A phenylalanine ends the sequence of the target, a DUF5615 family PIN-like protein, and places an aromatic ring at the edge of a largely hydrophobic site. The starting minibinder meets this site with two helices and the loop between them. All structures and binding effects described here are computed, and none has been measured.

Target sequence: MSNDKLKILVDEMDDGMDDKLRKIGYDAFSVKKLRSEGKKLHTDYSIINYARENSMILVTRDTENGMACKENNLPYILLDNDEIFKIVVEKLKQF

Starting binder: NMSKIEKLRQLIKRAEQVDEELEDLIQEAKGDLEKAIKYIFALDEVNRLIRELKRQLREEEAKQ

Co-folded model of the target and the binder:
């Protein structure tokens, strides 16, 4: 049994979300920042393996990356761009 | 009968209000990771919109 915080790995395109997640208490990392630190995270395979080795949940917008996570039983959150855009549009309409 | 500059300023103000609301929603969603991530993503989209609108505003103001 683990008593550690959830660890979250955000995909390269979502760099910056890790900072925001950390501000609200999550243990979050970014593929882009890890790569700049020397980690060899240049393929979907390497990113999934890194997340697995470090017990991380992968956050991504890339449906192929999400499918790879599903096929490998890696916990993940796949973001639907249309749903996100709809949230923004609805908020803008309220004013 | 609003000018383009006035419309841009109004939309920027609305977008900045949405940004503040999303910041609050993110804090309220601390116990729901997927919801927090959705709001953070939405916040990123709003920030990009604000930057683009401000760029357009500067461009229009330079025509003056």
């Amino acid at each position: 049994m683990s008593n550690d915080k959830l660890k979250i790995l955000v995909d390269e395109m979502d760099d910056g979300m890790d900072d925001k997640l950390r501000k609200i208490g999550y243990d979050a990392f970014s593929v882009k920042k890890l790569r700049s630190e020397g980690k060899k995270l240049h393929t979907d395979y390497s990113i999934i393996n890194y997340a697995r080795e470090n017990s991380m949940i992968l956050v991504t917008r890339d449906t192929e990356n999400g499918m790879a996570c599903k096929e490998n039983n890696l916990p993940y959150i796949l973001l639907d761009n249309d749903e996100i855009f709809k949230i923004v549009v609805e908020k803008l309409k309220q004013f | 009968n609003m000018s383009k500059i006035e419309k841009l300023r109004q939309l920027i103000k609305r977008a900045e209000q949405v940004d503040e609301e999303l910041e609050d929603l993110i804090q309220e969603a601390k116990g729901d990771l997927e919801k927090a991530i959705k709001y953070i993503f939405a916040l990123d989209e709003v920030n990009r919109l604000i930057r683009e609108l401000k760029r357009q505003l500067r461009e229009e103001e330079a025509k003056q």

Each mutant is made from the best design so far, called the incumbent. The first, D44E, lengthens a helix 2 aspartate that forms a salt bridge with target K20. This variant is predicted to bind no differently and is set aside. The glutamate pairs with target R61 instead but approaches the acidic target D14, apparently an even trade.

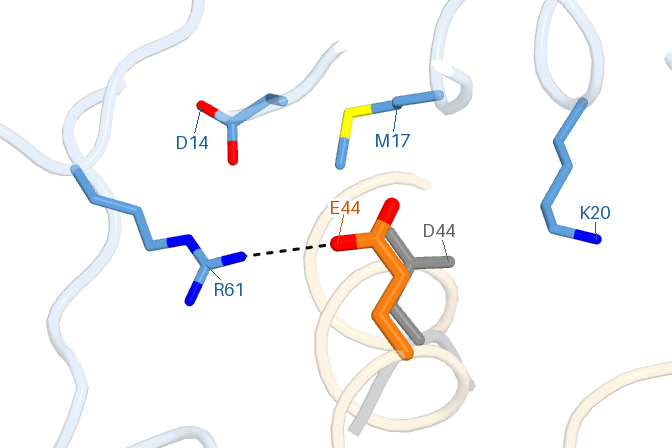
D44E near target D14, K20 and R61, with the old side chain gray, the new one orange and target residues blue. Throughout, dashed lines are the polar contacts of just the one model drawn; the text goes by what most predictions agree on, which may be fewer bonds.

L49V shortens a helix 2 leucine that only grazes target L92. The prediction reads as a probable loss in affinity. The mutant cannot be placed reliably on the target, so contacts offer no explanation.

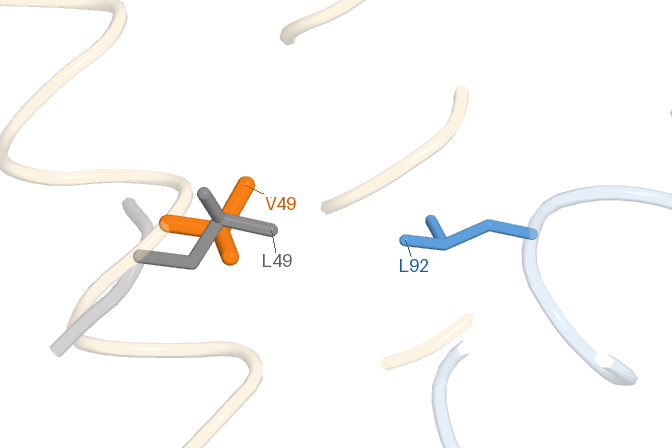
L49V beside target L92.

F41Y adds a hydroxyl to a helix 2 ring lying against target D14, M17, R61, L79 and I84. Predicted binding improves, and the mutant becomes the incumbent. Tyrosine keeps those contacts and hydrogen bonds to target D14, while binder E34 gains contact with target I77. The hydroxyl probably makes a ring easier to accommodate beside charged neighbours.

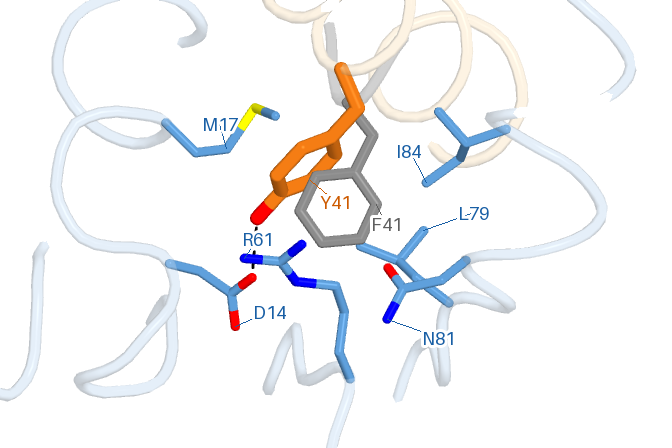
F41Y among target D14, M17, R61, L79 and I84.

Q17N shortens a helix 1 amide resting on the terminal phenylalanine, target F95. Computationally, this binder compares favorably with the incumbent and replaces it. Asparagine rests on the same ring, so the contacts leave the gain unexplained.

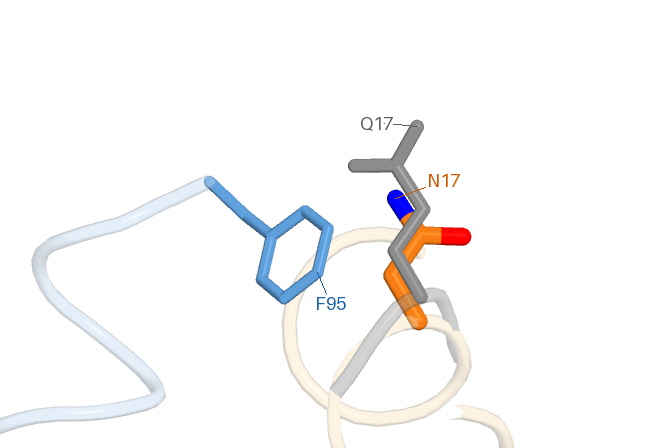
Q17N beside target F95.

E21R reverses the charge of a helix 1 glutamate that touches target K91 and F95 and forms a salt bridge with the lysine. The change hurts predicted binding severely. Arginine still reaches target F95 but sets a positive charge beside target K91, so attraction has probably become repulsion. Binder D44 also loses its salt bridge to target K20, which binder L43 now touches.

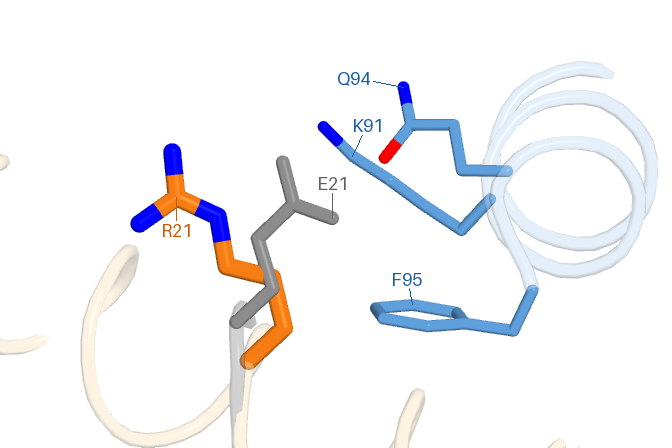
E21R near target K91, Q94 and F95.

Y41A removes the recently introduced tyrosine, which hydrogen bonds to target D14 and lies against target M17, R61, L79 and I84. This variant is predicted to bind far better and is carried forward. Alanine touches only target I84, but binder I37, K38 and L43 gain contacts with target I77, I84 and K20, respectively. A plausible reading is that either ring keeps helix 2 from settling, a cost that the hydroxyl only partly repays. A side chain with many contacts can still be too large for its position.

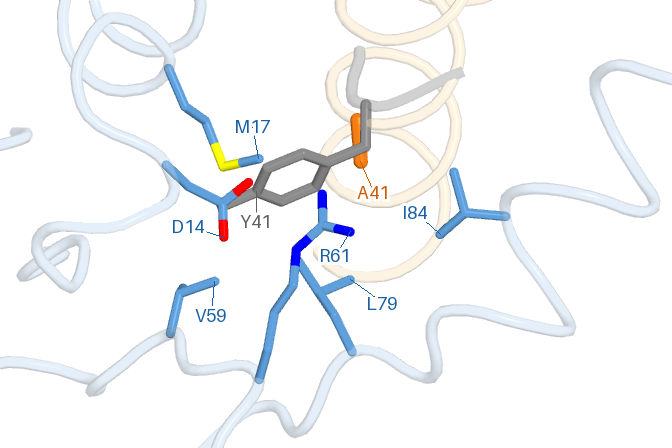
Y41A among target D14, M17, R61, L79 and I84.

S3T alters a loop residue near the binder's amino terminus that has no lasting contact with the target. The calculation suggests no real difference in affinity, and serine stays. Threonine likewise remains out of contact.

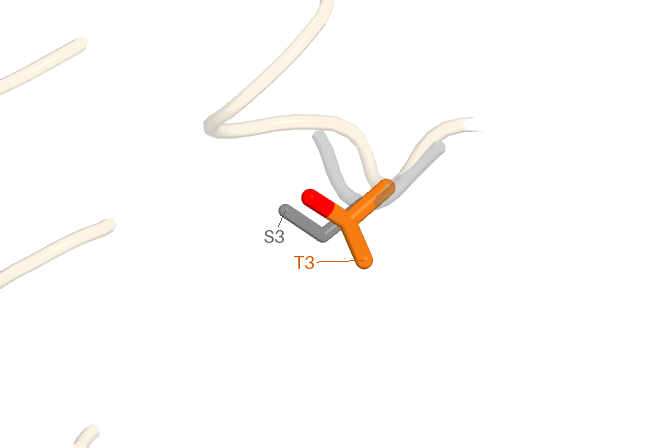
S3T, with no target residue near enough to draw.

N17I, V18N and L33I come together. On helix 1, N17 touches target F95 and V18 touches target K91, L92 and F95; on helix 2, L33 lies against target I8, Y26 and I77. Predicted binding worsens greatly. Binder I33 keeps the leucine's partners, but I17 disengages, N18 retains only target K91, and binder E21 loses target F95. Weaker packing around that ring is the likely cause, although no single mutation can be blamed.

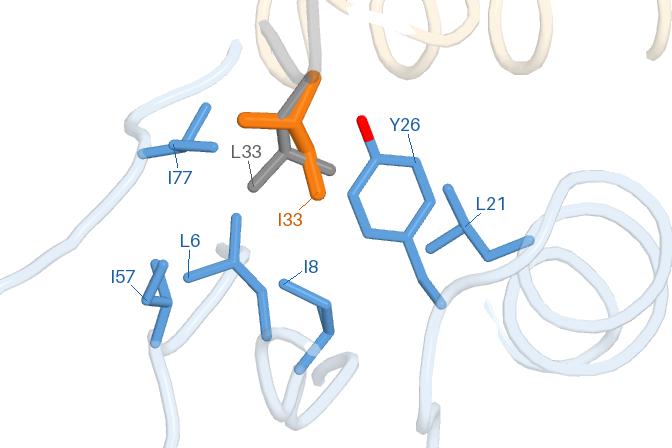
L33I among target I8, Y26 and I77.

Q27E puts a charge on a helix 1 residue that just brushes target I24. In the model, this binder performs comparably to the incumbent, which is retained. Glutamate is equally peripheral, presumably leaving its charge little to act on.

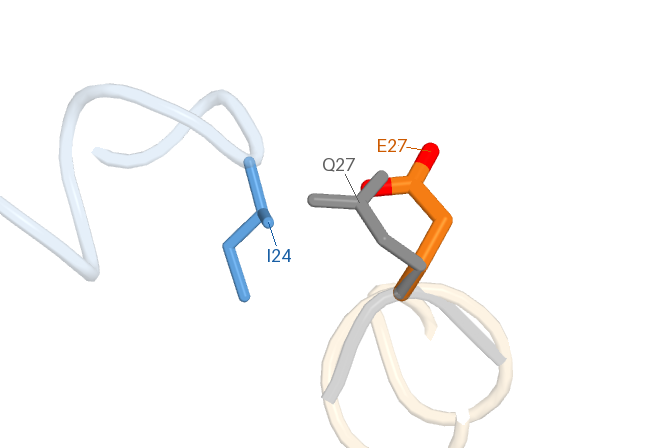
Q27E beside target I24.

I40Y enlarges a helix 2 isoleucine seated against target M17, K20 and L21. The change is predicted to hurt binding. Tyrosine keeps these partners and hydrogen bonds to the backbone of target K20, but binder I26 loses target I24 and binder D44 loses its salt bridge. The ring seems to disturb its surroundings more than the new bond can repay.

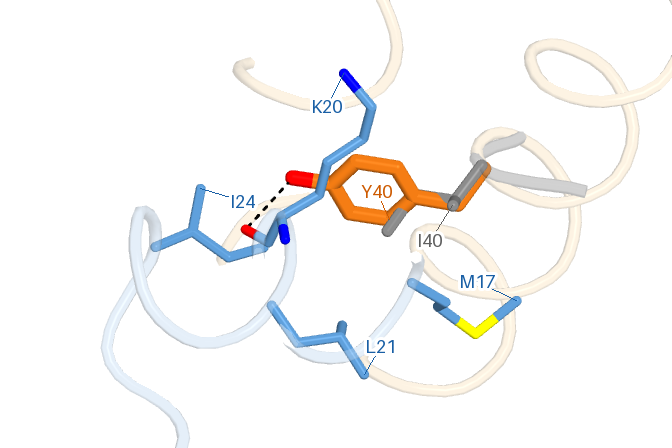
I40Y near target M17, K20, L21 and I24.

K38F replaces a helix 2 lysine that lies along target E83 and I84 and pairs with the glutamate's charge. The modelled interface binds no differently, so lysine remains. Phenylalanine contacts target L79, E83, I84 and I87, and binder A41 reaches target L79. The added packing may roughly balance the lost salt bridge.

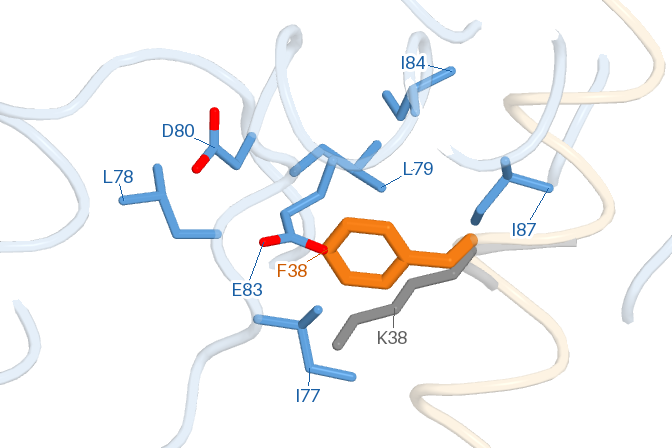
K38F near target L79, E83, I84 and I87.

L11F, A15L and E45M span both helices. On helix 1, L11 has no stable target contact and A15 skims target L92; on helix 2, E45 by now only brushes target R61, I84 and V88. The computed result is a probable gain in affinity, and all three mutations are kept. Binder F11 and L15 press on target L92, binder M45 lies against target I84, F85 and V88, and binder R14 gains a hydrogen bond to the backbone of target L92. Fuller coverage of this hydrophobic helix face probably helps, though the contributions cannot be separated.

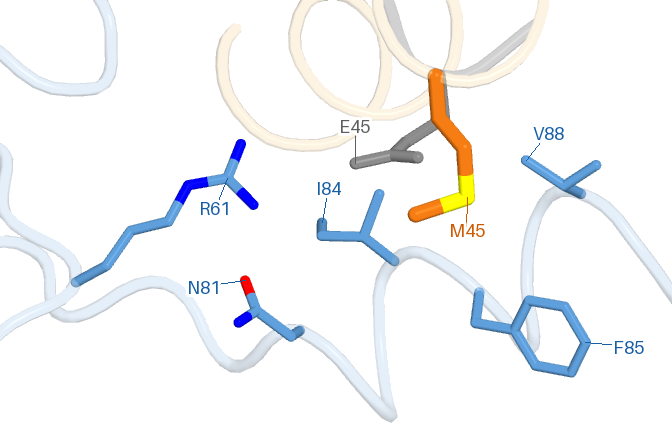
E45M near target R61, I84, F85 and V88.

R14L, N17D and I40A form the next mutant. Binder R14 contacts target L92 and F95 and supplies that backbone hydrogen bond, N17 rests on target F95, and I40 meets target M17, K20 and L21. Modelled binding worsens sharply. Leucine preserves the packing without the hydrogen bond, aspartate stays on the ring, and alanine reaches only target M17; binder E21 also loses target F95. Both the missing bond and the space left at position 40 could contribute.

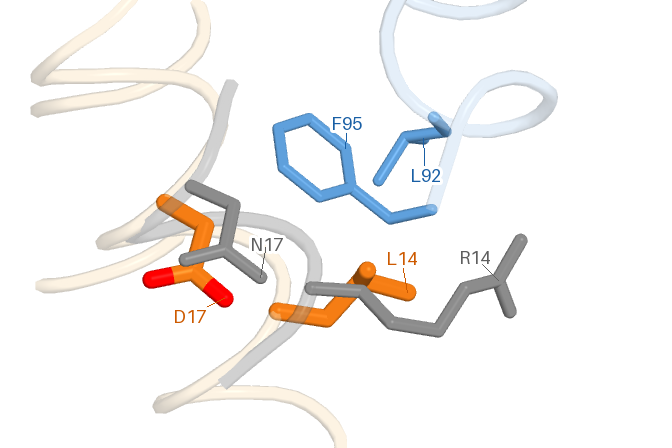
R14L and N17D beside target L92 and F95.

L15E, L25M and V46I alter two helix 1 leucines, the first against target L92 and the second grazing target K91, and a helix 2 valine on target V88. Computationally, the mutant compares unfavorably with the incumbent. Binder E15 stays on target L92, M25 engages target K91, and I46 moves to target L92, while binder R14 loses its hydrogen bond. A carboxylate against leucine is a plausible liability, but its effect is not isolated.

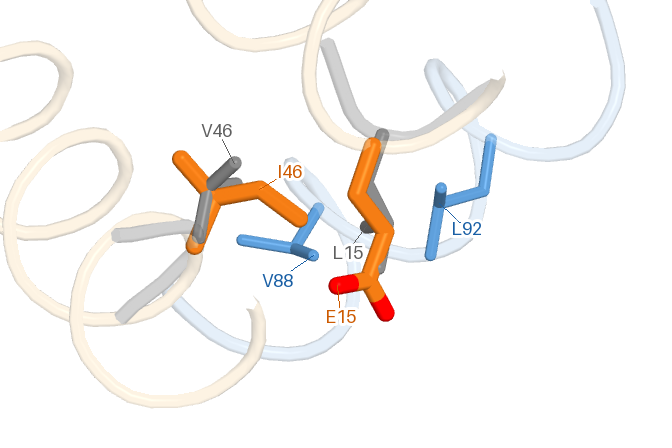
V46I and L15E near target V88 and L92.

G31D adds a side chain to the connecting loop, where glycine lightly touches target Y26. The change is neutral for predicted binding and is not kept. Aspartate makes the same glancing contact, suggesting that little depends on it.

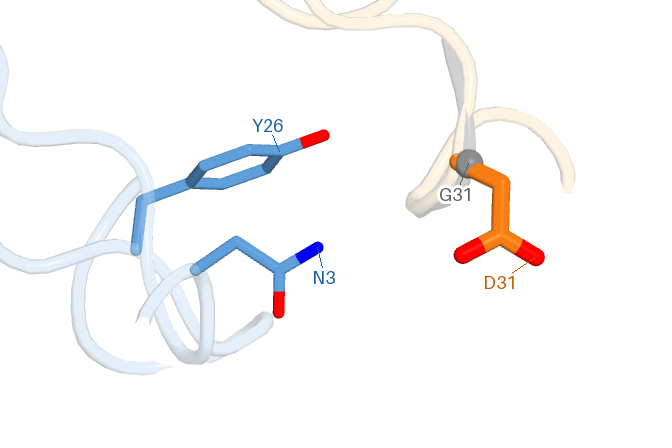
G31D near target N3 and Y26.

A42N replaces a helix 2 alanine that sits against target I87. This variant is predicted to bind far worse. Asparagine contacts target I84, I87 and V88, but binder R14, E21 and K38 lose packing against target L92, F95 and I84, respectively. A larger, polar group among these aliphatic residues probably pays to shed water and displaces both helices.

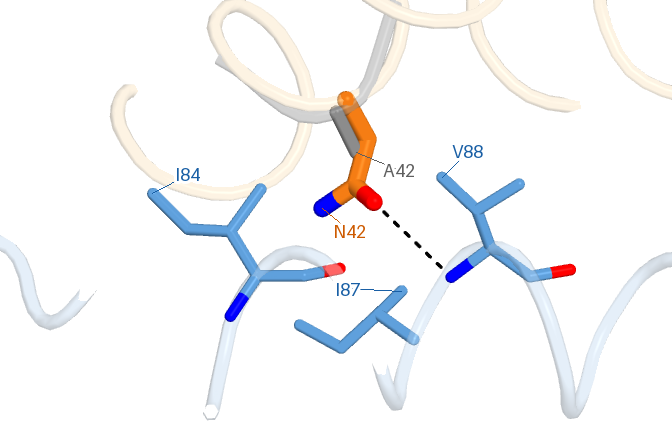
A42N among target I84, I87 and V88.

V18I adds one carbon to the helix 1 valine nestled among target K91, L92 and F95. The prediction points to a probable loss in affinity. Isoleucine keeps those partners, yet binder R14 and L15 lose packing against target L92, and binder E21 loses target F95. Even this small addition appears to lift its neighbours away.

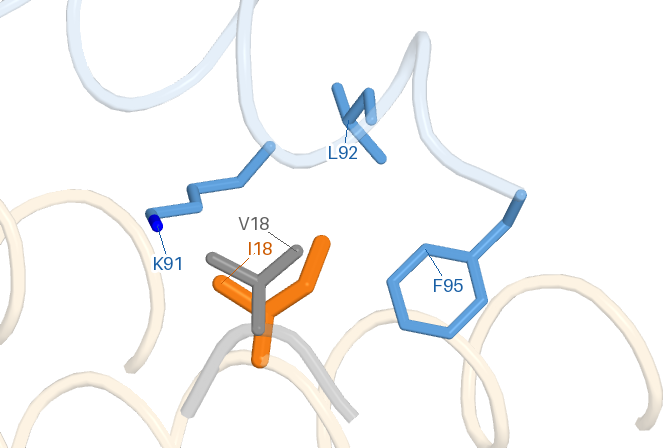
V18I among target K91, L92 and F95.

L15I, E21Q and A29S all fall on helix 1, where L15 touches target L92, E21 pairs with target K91 and touches target F95, and A29 has no persistent partner. Predicted binding worsens. Binder I15 keeps its contact and S29 gains none, while Q21 merely brushes target K91 and Q94. Binder F11 and R14 also lose their packing on the target. Loss of the salt bridge would fit the E21R result, although the accompanying mutations may contribute.

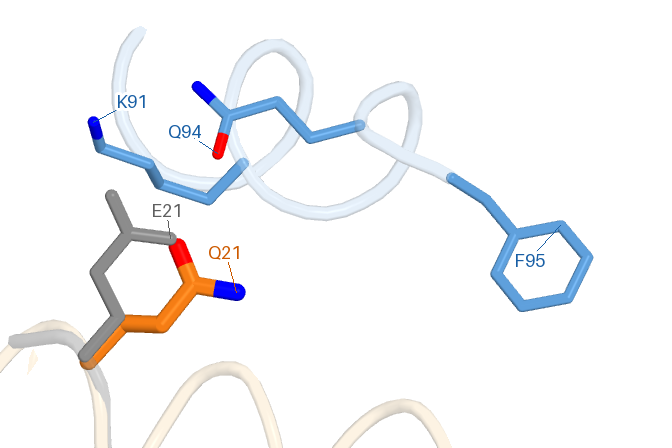
E21Q near target K91, Q94 and F95.

The best design overall carries L11F, A15L, Q17N, F41A and E45M. It is predicted to bind far better than the starting binder, and its interface is modelled with confidence.

Final binder: NMSKIEKLRQFIKRLENVDEELEDLIQEAKGDLEKAIKYIAALDMVNRLIRELKRQLREEEAKQ

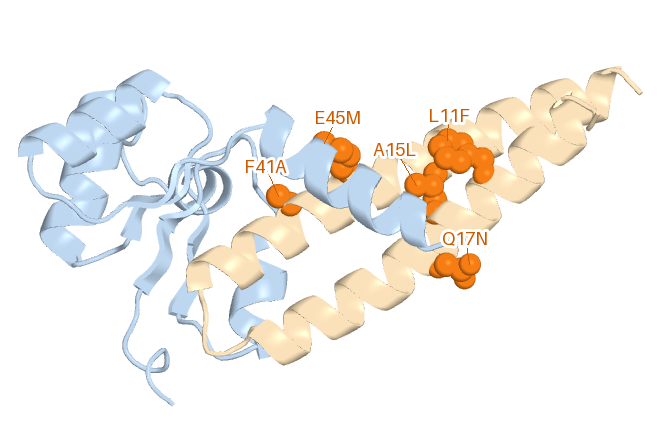
The final complex, with the target pale blue, the binder pale orange and side chains that differ from the start as orange spheres.

Against this target, the predictions favor closely fitted hydrophobic packing supported by selected polar contacts. On binder helix 1, they favor valine at 18 against target K91, L92 and F95, glutamate at 21 opposite target K91, and asparagine over glutamine at 17. Large hydrophobic residues at 11 and 15 and arginine at 14 appear to suit target L92, as does methionine at 45 on helix 2 for target I84, F85 and V88, although this evidence comes only from combined mutations. Elsewhere on helix 2, the predictions favor isoleucine at 40 and alanine at 41 and 42. Binder L33 and I37 supply further aliphatic packing, and position 38 accepts lysine or phenylalanine.

The changes tried at binder positions 3, 27, 31 and 44 make little predicted difference. The features to avoid, on these predictions, are a positive charge at 21, aromatic rings at 40 and 41, a larger polar side chain at 42, and extra bulk at 18.